One tyrosine stands out on this face of the 50S ribosomal protein L30: it is the only one in a largely helical patch where lysines and acidic residues alternate with a few leucines, asparagines and a histidine. A binder here must satisfy charges of both signs while still finding something greasy or aromatic to rest against. The starting antibody Fv, with heavy chain HC and light chain LC, has no reliably predicted placement on the target.

Target sequence, 50S ribosomal protein L30: MKDLKTALKDGKVTIGTSRTLKFLKLGKLKKVYTAVNCPSEIKDDIKHYSNLNEIPLVELKENNEEVGILCKKTFFISVLGI

Starting Fv, HC then LC: VH: QVQLQQSRAELARPGASVKMSCKASGYDFTKDDIQWVKQRPGQALEWIGYIIPIGGATKNNQKFKDKATLTADKSSSTAYMQLSSLTSDDSAVYYCARYGSYGAYWGQGTTLTVSS VL: DIVLTQSPAILSVTPGDSVSLSCRASQSVSDYLHWYQQRSHESPRLLITYASRLASGIPSRFSGNGSGTDFTLNINSVETEDFGMYFCQQDSRLPLTFGGGTKLEIK

Here is the predicted structure of the unmutated complex.
């Protein structure tokens, strides 16, 4: 959580499922986060590629609405990367 | 419909090399990993490694680091595995497989027989 | 490497019986545990992903449970098409590893 808050302050957060999954597959992330209500198909893909590329996955307690608020966005966010 | 079509059975002599193929259709080949697995008769499956074609990332099981070389050709949607310095222990069925959220898709296997 | 130990090695049953197959990991794999079926002369087929999630197209008589180190595949009312080999596989840590398998055979 600390790492995510720091990255948010610095503007160094990848936001959204499609973009985060792409960067995860390329091995361009230090850490990936999923909201507690992240859809299972998306979560499975995130789990798979985070393990293959040995990138830590943090499963947040927050739901996708709360994550959107944390990121100061007007939309729901299920997946983030730093 | 997703399909992985593997190359035909191979017969080789000790010390030779073979290159087998895994042609993908029915999905975007560049976006998903291709896993390679070895199965000797009566033995557990062994993971050889993977390739993710979009970035060319590969990893091999340490057991196969000097045995197997994984490549991909995005233009033909085909993954390749080259096995080198063949011995009788390399005689096995080799599978390629692709993961998705609801289903791994497996090729039909390529049988390699190494005999003198 | 994470070792997956399956038991029993052979399970002989009559169609209609219900059975449980065990997979034990040498260290925690969380829920990163998957089950495959392999019939004679066929490629493996995914049955259960992430310990308990039924793969697409798999009959509901198959189910899975467990977390950490102890996992179970359940087959409720075995059908004749279910005979064959069953493997667990983990992808919590590289290298990916498979169990030695359980052979389900007709009594």
């Amino acid at each position: 959580m600390k790492d995510l808050k720091t990255a948010l302050k610095d503007g160094k957060v990848t936001i959204g499922t499609s973009r985060t999954l792409k960067f995860l597959k390329l091995g361009k992330l230090k850490k990936v986060y999923t909201a507690v209500n992240c859809p299972s198909e998306i979560k499975d893909d995130i789990k798979h590629y985070s393990n293959l590329n040995e990138i830590p996955l943090v499963e947040l307690k927050e739901n996708n609405e709360e994550v959107g608020i944390l990121c100061k966005k007007t939309f729901f966010i299920s997946v983030l990367g730093i | 419909q997703v399909q992985l079509q593997q190359s035909r059975a191979e017969l080789a002599r000790p010390g030779a090399s073979v290159k087998m193929s895994c042609k993908a259709s029915g999905y975007d080949f560049t976006k998903d990993d291709i896993q390679w697995v070895k199965q000797r008769p009566g033995q557990a499956l062994e993971w050889i490694g993977y390739i993710i074609p979009i970035g060319g990332a590969t990893k091999n099981n340490q057991k196969f680091k000097d045995k197997a070389t994984l490549t991909a050709d995005k233009s033909s949607s085909t993954a390749y595995m080259q096995l080198s310095s063949l011995t009788s222990d390399d005689s096995a069925v080799y599978y390629c497989a692709r993961y998705g959220s609801y289903g791994a898709y497996w090729g039909q296997g390529t049988t390699l027989t190494v005999s003198s | 490497d994470i070792v997956l130990t399956q038991s029993p090695a052979i399970l002989s049953v009559t169609p209609g019986d219900s059975v449980s197959l065990s997979c034990r990991a040498s260290q925690s794999v969380s829920d990163y545990l998957h089950w495959y079926q392999q019939r004679s002369h066929e490629s493996p087929r995914l049955l259960i992903t992430y310990a308990s999630r039924l793969a697409s197209g798999i009959p509901s008589r198959f189910s899975g449970n467990g977390s950490g180190t102890d996992f179970t595949l359940n087959i409720n009312s075995v059908e004749t098409e279910d005979f064959g080999m069953y493997f667990c596989q983990q992808d919590s840590r590289l290298p990916l590893t498979f169990g030695g398998g359980t052979k389900l055979e007709i009594k």

The tyrosine is Tyr49. Around it lie Lys22, Lys25, Leu26, Ser40, Glu41, Asp44, Asp45, Lys47, His48, Asn51, Leu52 and Asn53 in helices, and Glu54 in a loop. Numbering is sequential along each chain, not an antibody scheme. All structures and effects described here are calculated from models; none is measured by experiment. Each mutant is compared with the incumbent, the best design so far.

### Mutant 1: LC L94I

The substitution L94I, in CDR-L3 of LC, is predicted to leave binding about unchanged, and the starting design remains the incumbent. Leucine and isoleucine are both hydrophobic and equal in size, differing only in where the side chain branches. Neither version has a dependable modelled placement, so contacts cannot explain the result. The comparison says little about what this position needs.

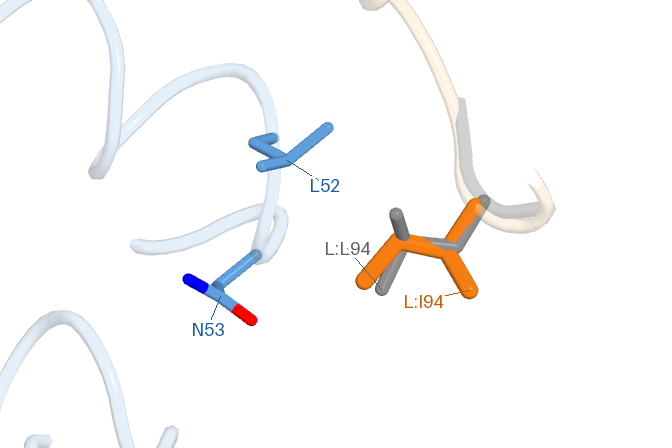
Close-up of LC L94I, with the old side chain gray, the new one orange and target residues Leu52 and Asn53 blue; the old binder is laid onto the new pose. In every panel, a dashed line is a polar contact in that particular model; some don't hold up in repeat predictions, and the text doesn't count them.

### Mutant 2: HC A57N

With A57N, in CDR-H2 of HC, the modelled interface improves, and the mutant becomes the incumbent. The starting design offers no trustworthy contacts for Ala57, whose methyl group cannot hydrogen-bond in any case. In the mutant, HC Asn57 forms a hydrogen bond with target Asn53. A polar amide probably suits this spot because it can pair with another amide, though the lack of a clear starting pose leaves the before-and-after comparison incomplete.

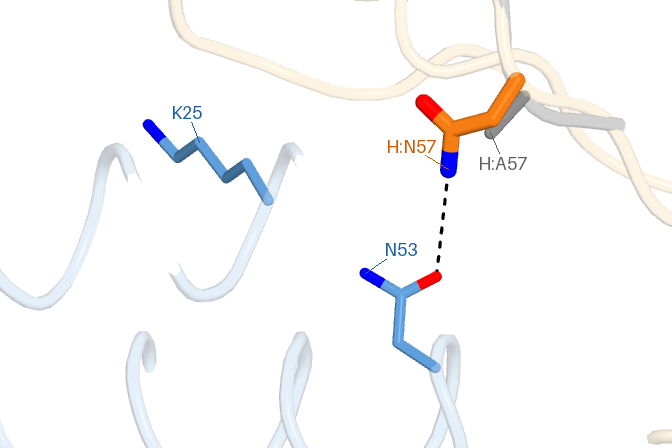
Close-up of HC A57N with target residues Lys25 and Asn53.

### Mutant 3: LC D91R

The substitution D91R, in CDR-L3 of LC, is predicted to strengthen binding, and it is carried forward. It replaces a negative side chain with a longer, positive one. The backbone of residue 91 hydrogen-bonds to target Asn51 both before and after, so that contact does not separate the two designs. Elsewhere, HC Asp32 gains a hydrogen bond to target Tyr49. The arginine side chain itself has no listed partner; the reversal of charge may suit the wider surroundings, but the contacts do not establish this.

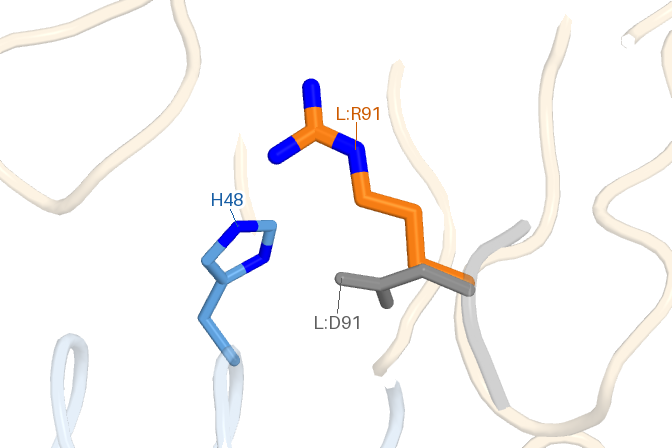
Close-up of LC D91R with target residue His48.

### Mutant 4: LC Y50W

The modelled interface improves again when LC Tyr50, in CDR-L2, becomes tryptophan: Y50W joins the incumbent. The tyrosine side chain hydrogen-bonds to the backbone of target Asp44 and lies against Asp44 and Lys47. Tryptophan keeps the packing on both residues and hydrogen-bonds to Asp44 through that residue's side chain instead. The backbone of HC Lys31 also gains a hydrogen bond to target Tyr49. A plausible reason for the gain is the larger aromatic surface, which retains a polar group for the aspartate.

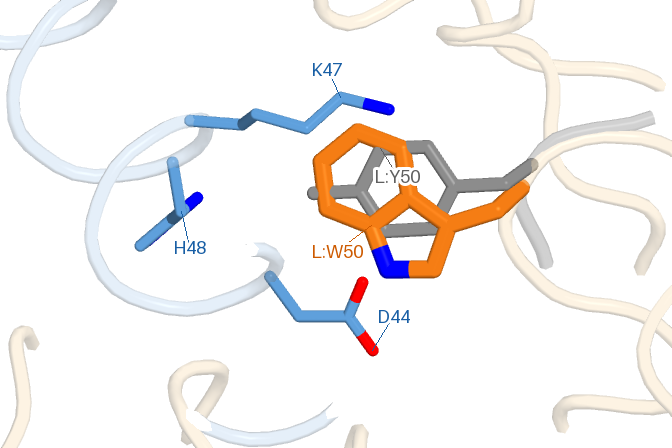
Close-up of LC Y50W with target residues Asp44, Lys47 and His48.

### Mutant 5: HC I52D

The substitution I52D, in CDR-H2 of HC, is predicted to weaken binding, so the incumbent stays. HC Ile52 packs against target Tyr49; aspartate gives that up and makes only slight contact with Lys25. The whole pose shifts. HC Asp33 gains a salt bridge with Lys25 but loses its hydrogen bond to His48, and the backbone of HC Lys31 loses hydrogen bonds to Lys25 and Tyr49. HC Tyr99 partly compensates, packing on Tyr49 and hydrogen-bonding to His48. The likely problem is a charged side chain where a hydrophobic one had rested on an aromatic ring.

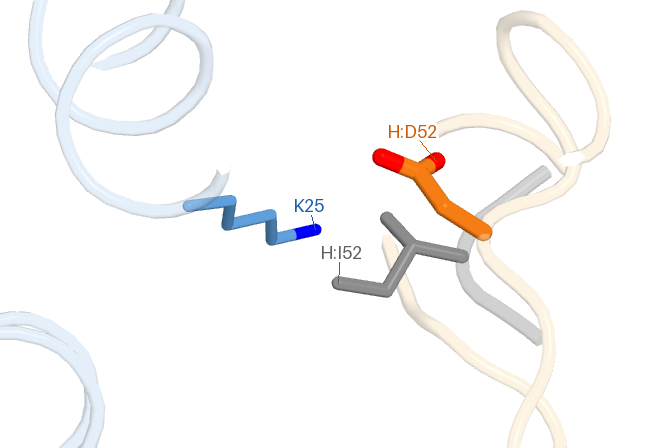
Close-up of HC I52D with target residue Lys25, the old binder laid onto the new pose.

### Mutant 6: LC D31I

For D31I, in CDR-L1 of LC, the modelled interface deteriorates sharply, and the substitution is dropped. In the incumbent, LC Asp31 forms a salt bridge with target Lys47. Isoleucine carries no charge and merely grazes the lysine. No other contact change is listed, so the lost charge pairing is the most likely reason for the large predicted penalty.

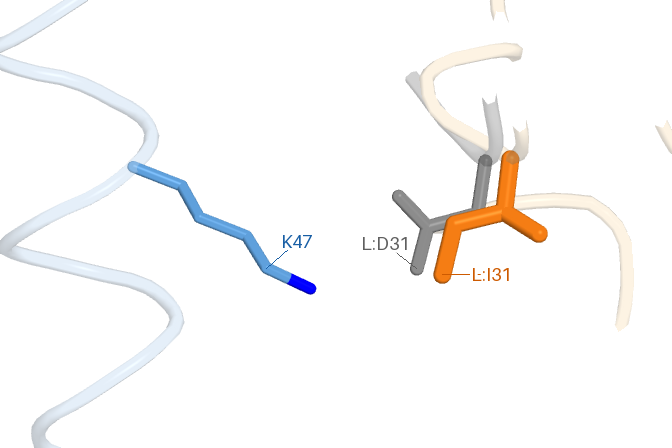
Close-up of LC D31I with target residue Lys47.

### Mutant 7: HC D33V

Replacing HC Asp33, in CDR-H1, with valine (D33V) is predicted to weaken binding greatly, and the incumbent is kept. Asp33 hydrogen-bonds through its side chain to target His48 and Tyr49, packs on both and on Leu52, and adds a backbone hydrogen bond to Tyr49. Valine retains only the packing on Leu52. The damage spreads: HC Tyr50 loses its hydrogen bond to Asn53, HC Ile52 no longer packs on Tyr49, and the backbone of HC Ser101 loses a hydrogen bond to Asp45. A new backbone hydrogen bond from HC Tyr99 to His48 does not make up for this. Valine cannot hydrogen-bond through its side chain, which probably accounts for much of the loss.

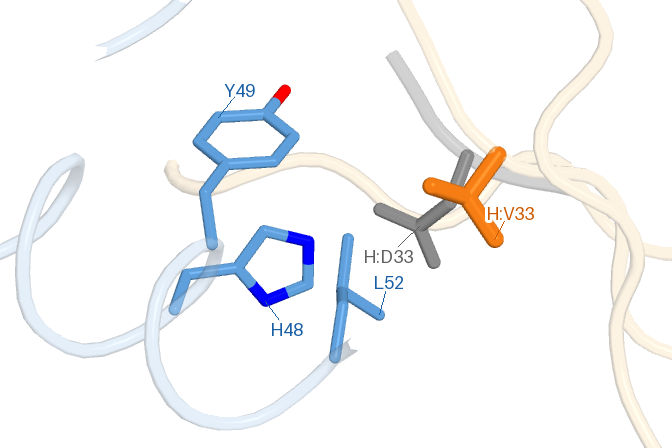
Close-up of HC D33V with target residues His48, Tyr49 and Leu52.

### Mutant 8: HC D32S

One position earlier in CDR-H1, the HC substitution D32S improves the modelled interface and enters the incumbent. The hydrogen bond between Asp32 and target Tyr49 seen when LC D91R came in is no longer present; both aspartate and serine make only marginal contact with that tyrosine. Elsewhere, HC Ser101 gains packing on Asp44, while two backbone hydrogen bonds disappear, from HC Lys31 to Tyr49 and from HC Ser101 to Asp45. This balance does not explain the gain. Removing an unpaired negative charge may help, but that is only a possibility.

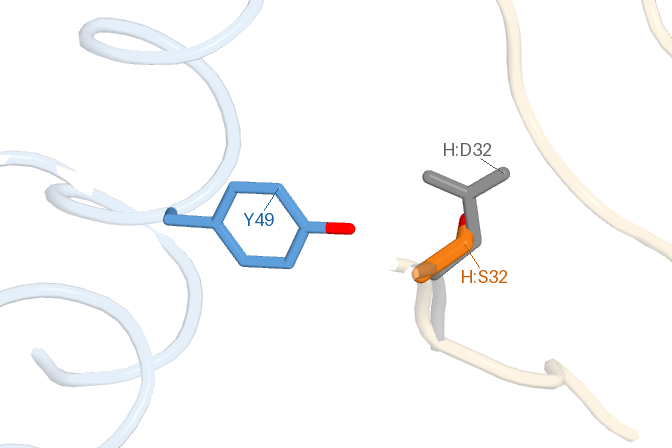
Close-up of HC D32S with target residue Tyr49.

### Mutant 9: HC A104S

The substitution A104S, in CDR-H3 of HC, makes almost no predicted difference, and the incumbent is unchanged. Neither alanine nor serine has a lasting contact with the target. Adding one small hydroxyl group where there is nothing to meet it would be expected to matter little.

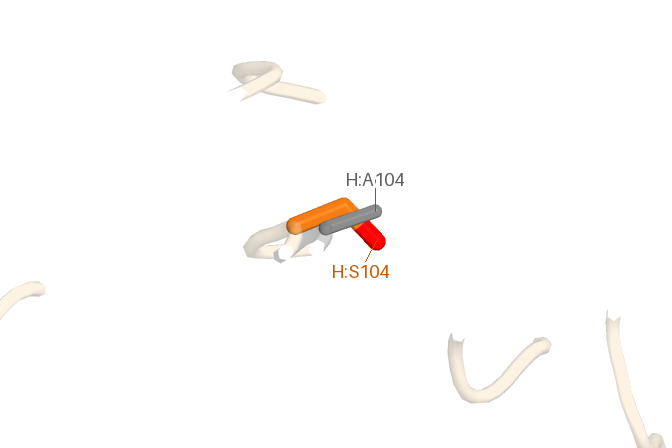
Close-up of HC A104S, with no target residue near enough to be drawn.

### Mutant 10: LC R93K

With R93K, in CDR-L3 of LC, predicted binding stays about level, and arginine is retained. LC Arg93 makes only passing contact with target Asn51, and lysine makes no steady contact at all. The positive charge is the same in both, and so little contact is at stake that a near-neutral result is unsurprising.

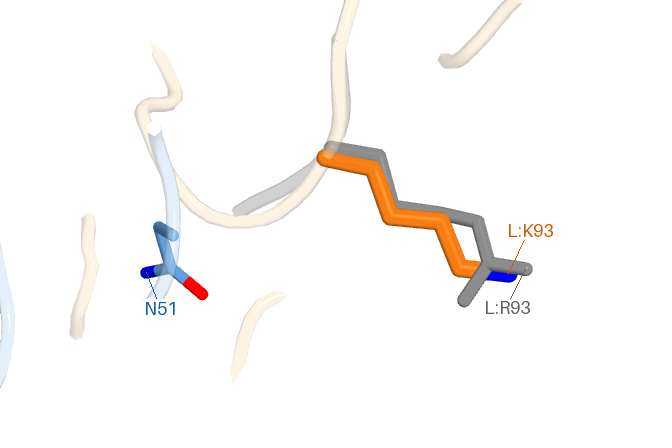
Close-up of LC R93K with target residue Asn51.

### Mutant 11: HC Y50M

The substitution Y50M, in CDR-H2 of HC, causes a large deterioration in the modelled interface and is not kept. The HC Tyr50 side chain hydrogen-bonds to the backbone of target Leu52 and to Asn53, and also packs on Leu52. Methionine keeps the packing but neither hydrogen bond. Neighbours lose contacts too: HC Asp33 with Leu52, HC Ile54 with Leu26, and HC Asn57 its hydrogen bond to Asn53. The missing hydroxyl group is a likely cause, since the greasy contact alone persists without rescuing the design.

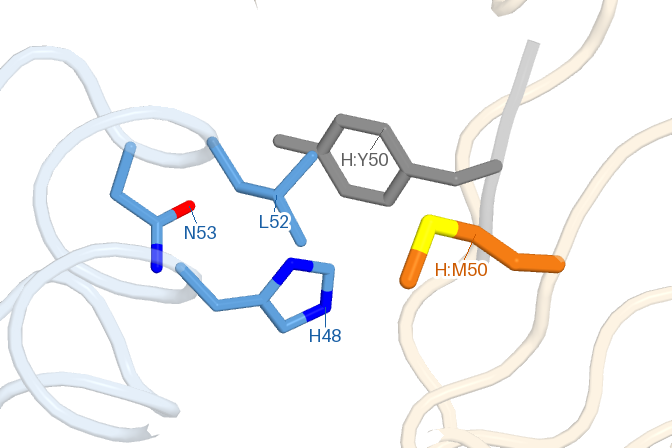
Close-up of HC Y50M with target residues His48, Leu52 and Asn53.

### Mutant 12: HC D28T

The substitution D28T, at the start of CDR-H1 in HC, is predicted to have little effect on binding; the incumbent stands. Neither aspartate nor threonine makes a steady contact with the target. Even the loss of a negative charge scarcely registers, probably because the position lies away from the interface.

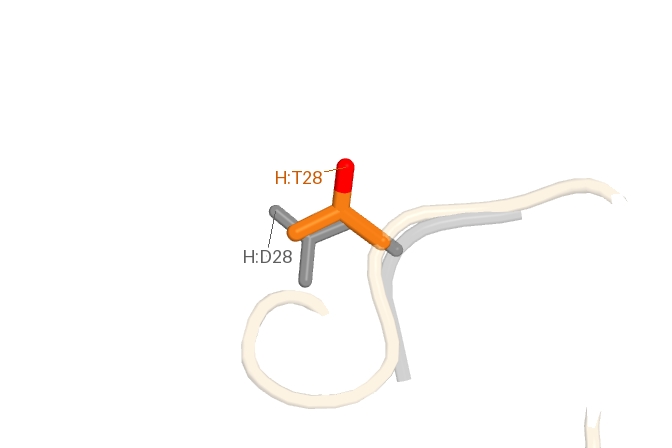
Close-up of HC D28T, with no target residue near enough to be drawn.

### Mutant 13: HC Y102R

Y102R, in CDR-H3 of HC, leaves the modelled interface at about the same level and is not adopted. HC Tyr102 hydrogen-bonds to target Ser40 and packs on Glu41. Arginine loses the hydrogen bond and only brushes Glu41, and HC Ser101 gives up its packing on Asp44. On contacts alone, a decline would be expected. The positive charge near Glu41 may offset the losses, but the contacts do not show it.

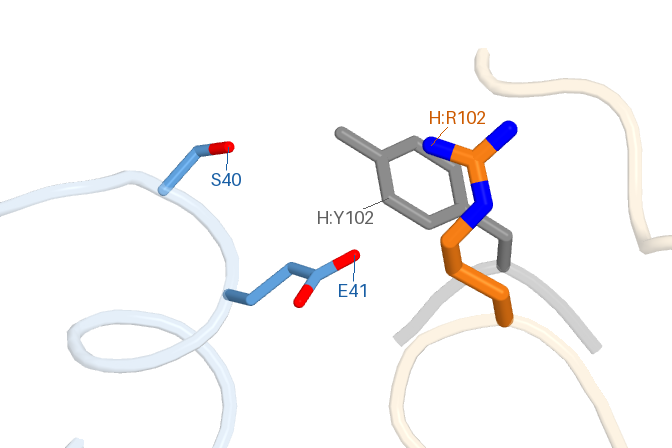
Close-up of HC Y102R with target residues Ser40 and Glu41.

### Mutant 14: LC R91F

The substitution R91F, back at the CDR-L3 position of LC altered earlier, is predicted to weaken binding, so arginine remains. LC Arg91 now makes only faint contact with target Asn51, whereas the backbone of Phe91 hydrogen-bonds to it. Two other hydrogen bonds appear: from the HC Lys31 backbone to Tyr49, and from the HC Asn57 side chain to the backbone of Lys25. Against these, LC Asp31 loses its salt bridge with Lys47 and LC Trp50 its hydrogen bond to Asp44. Losing those polar links probably outweighs the gains.

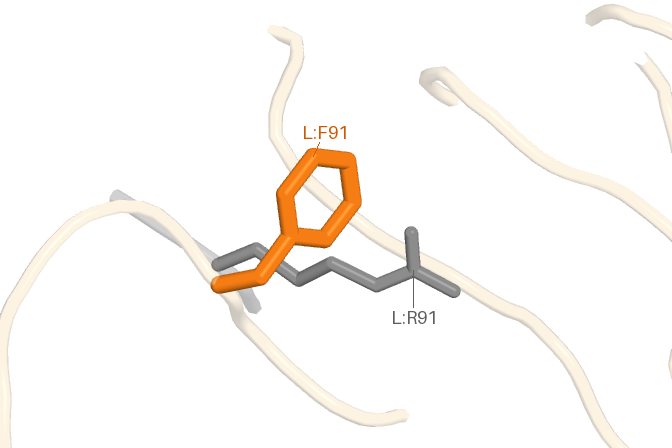
Close-up of LC R91F, with no target residue near enough to be drawn.

### Mutant 15: LC D31W

The modelled interface deteriorates with D31W, in CDR-L1 of LC, and aspartate is kept. The salt bridge to target Lys47 disappears, and tryptophan finds no steady contact in its place; HC Ser101 also loses its packing on Asp44. The decline is plain, though smaller than with isoleucine. Both replacements lack the negative charge that pairs with the lysine, the probable common cause.

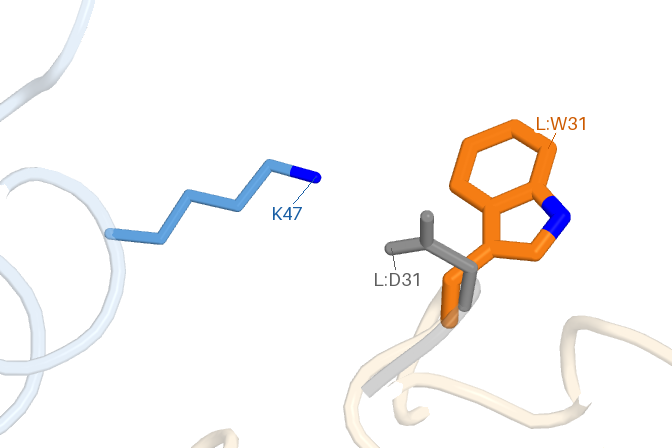
Close-up of LC D31W with target residue Lys47.

### Mutant 16: HC Y102F

The substitution Y102F, in CDR-H3 of HC, is predicted to leave binding essentially as it was, and the incumbent is retained. Phenylalanine keeps the packing on target Glu41 but, lacking the hydroxyl group, loses the hydrogen bond to Ser40. HC Ser32 gains one to Tyr49, which may balance the loss.

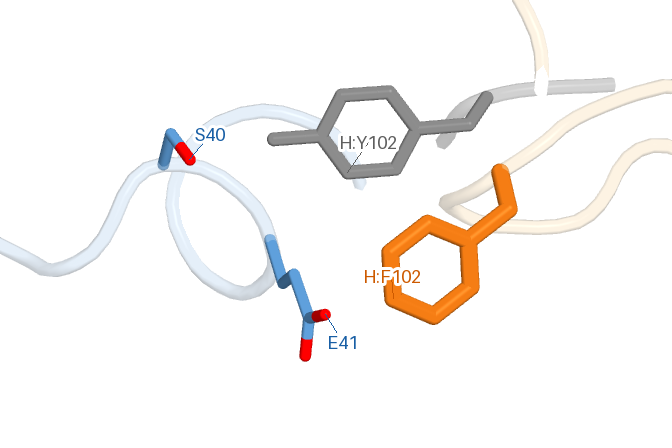
Close-up of HC Y102F with target residues Ser40 and Glu41.

### The final design

The best design is the incumbent carrying HC A57N, LC D91R, LC Y50W and HC D32S. Its modelled interface is far better than that of the starting Fv, and its placement is now predicted with confidence.

Final Fv, HC then LC: VH: QVQLQQSRAELARPGASVKMSCKASGYDFTKSDIQWVKQRPGQALEWIGYIIPIGGNTKNNQKFKDKATLTADKSSSTAYMQLSSLTSDDSAVYYCARYGSYGAYWGQGTTLTVSS VL: DIVLTQSPAILSVTPGDSVSLSCRASQSVSDYLHWYQQRSHESPRLLITWASRLASGIPSRFSGNGSGTDFTLNINSVETEDFGMYFCQQRSRLPLTFGGGTKLEIK

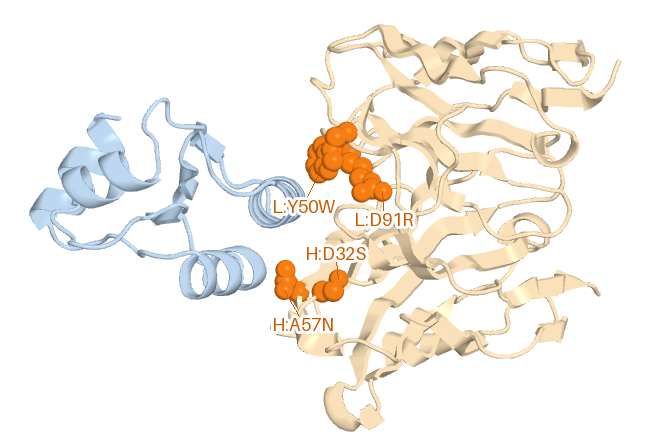
The whole final complex, with the target pale blue, the binder pale orange and the side chains that differ from the start shown as orange spheres.

### What this target wants from a binder

The predictions favor a negative side chain at LC 31 to pair with target Lys47; both uncharged replacements weaken the model. They favor aspartate at HC 33, which joins His48 and Tyr49, and tyrosine at HC 50, which combines packing on Leu52 with hydrogen bonds there and to Asn53. HC 52 should stay hydrophobic against Tyr49, and a charge there is best avoided.

At LC 50, a broad aromatic residue with a polar group suits Asp44 and Lys47. An asparagine at HC 57 can reach Asn53. Arginine at LC 91 is favored over both aspartate and phenylalanine, though its own contacts do not say why, and the preference for serine over aspartate at HC 32 is equally unexplained.

HC 102 tolerates tyrosine, phenylalanine and arginine, while HC 28, HC 104 and LC 93 appear to matter little for the changes tried. In the final model, salt bridges from HC Lys59 to Glu54 and from LC Arg53 to Asp44 also contribute contacts, but neither position is tested. Overall, the predictions favor matching each charge on the target with its opposite, keeping hydrogen-bonding groups at the centre, and not trading either for bulk alone.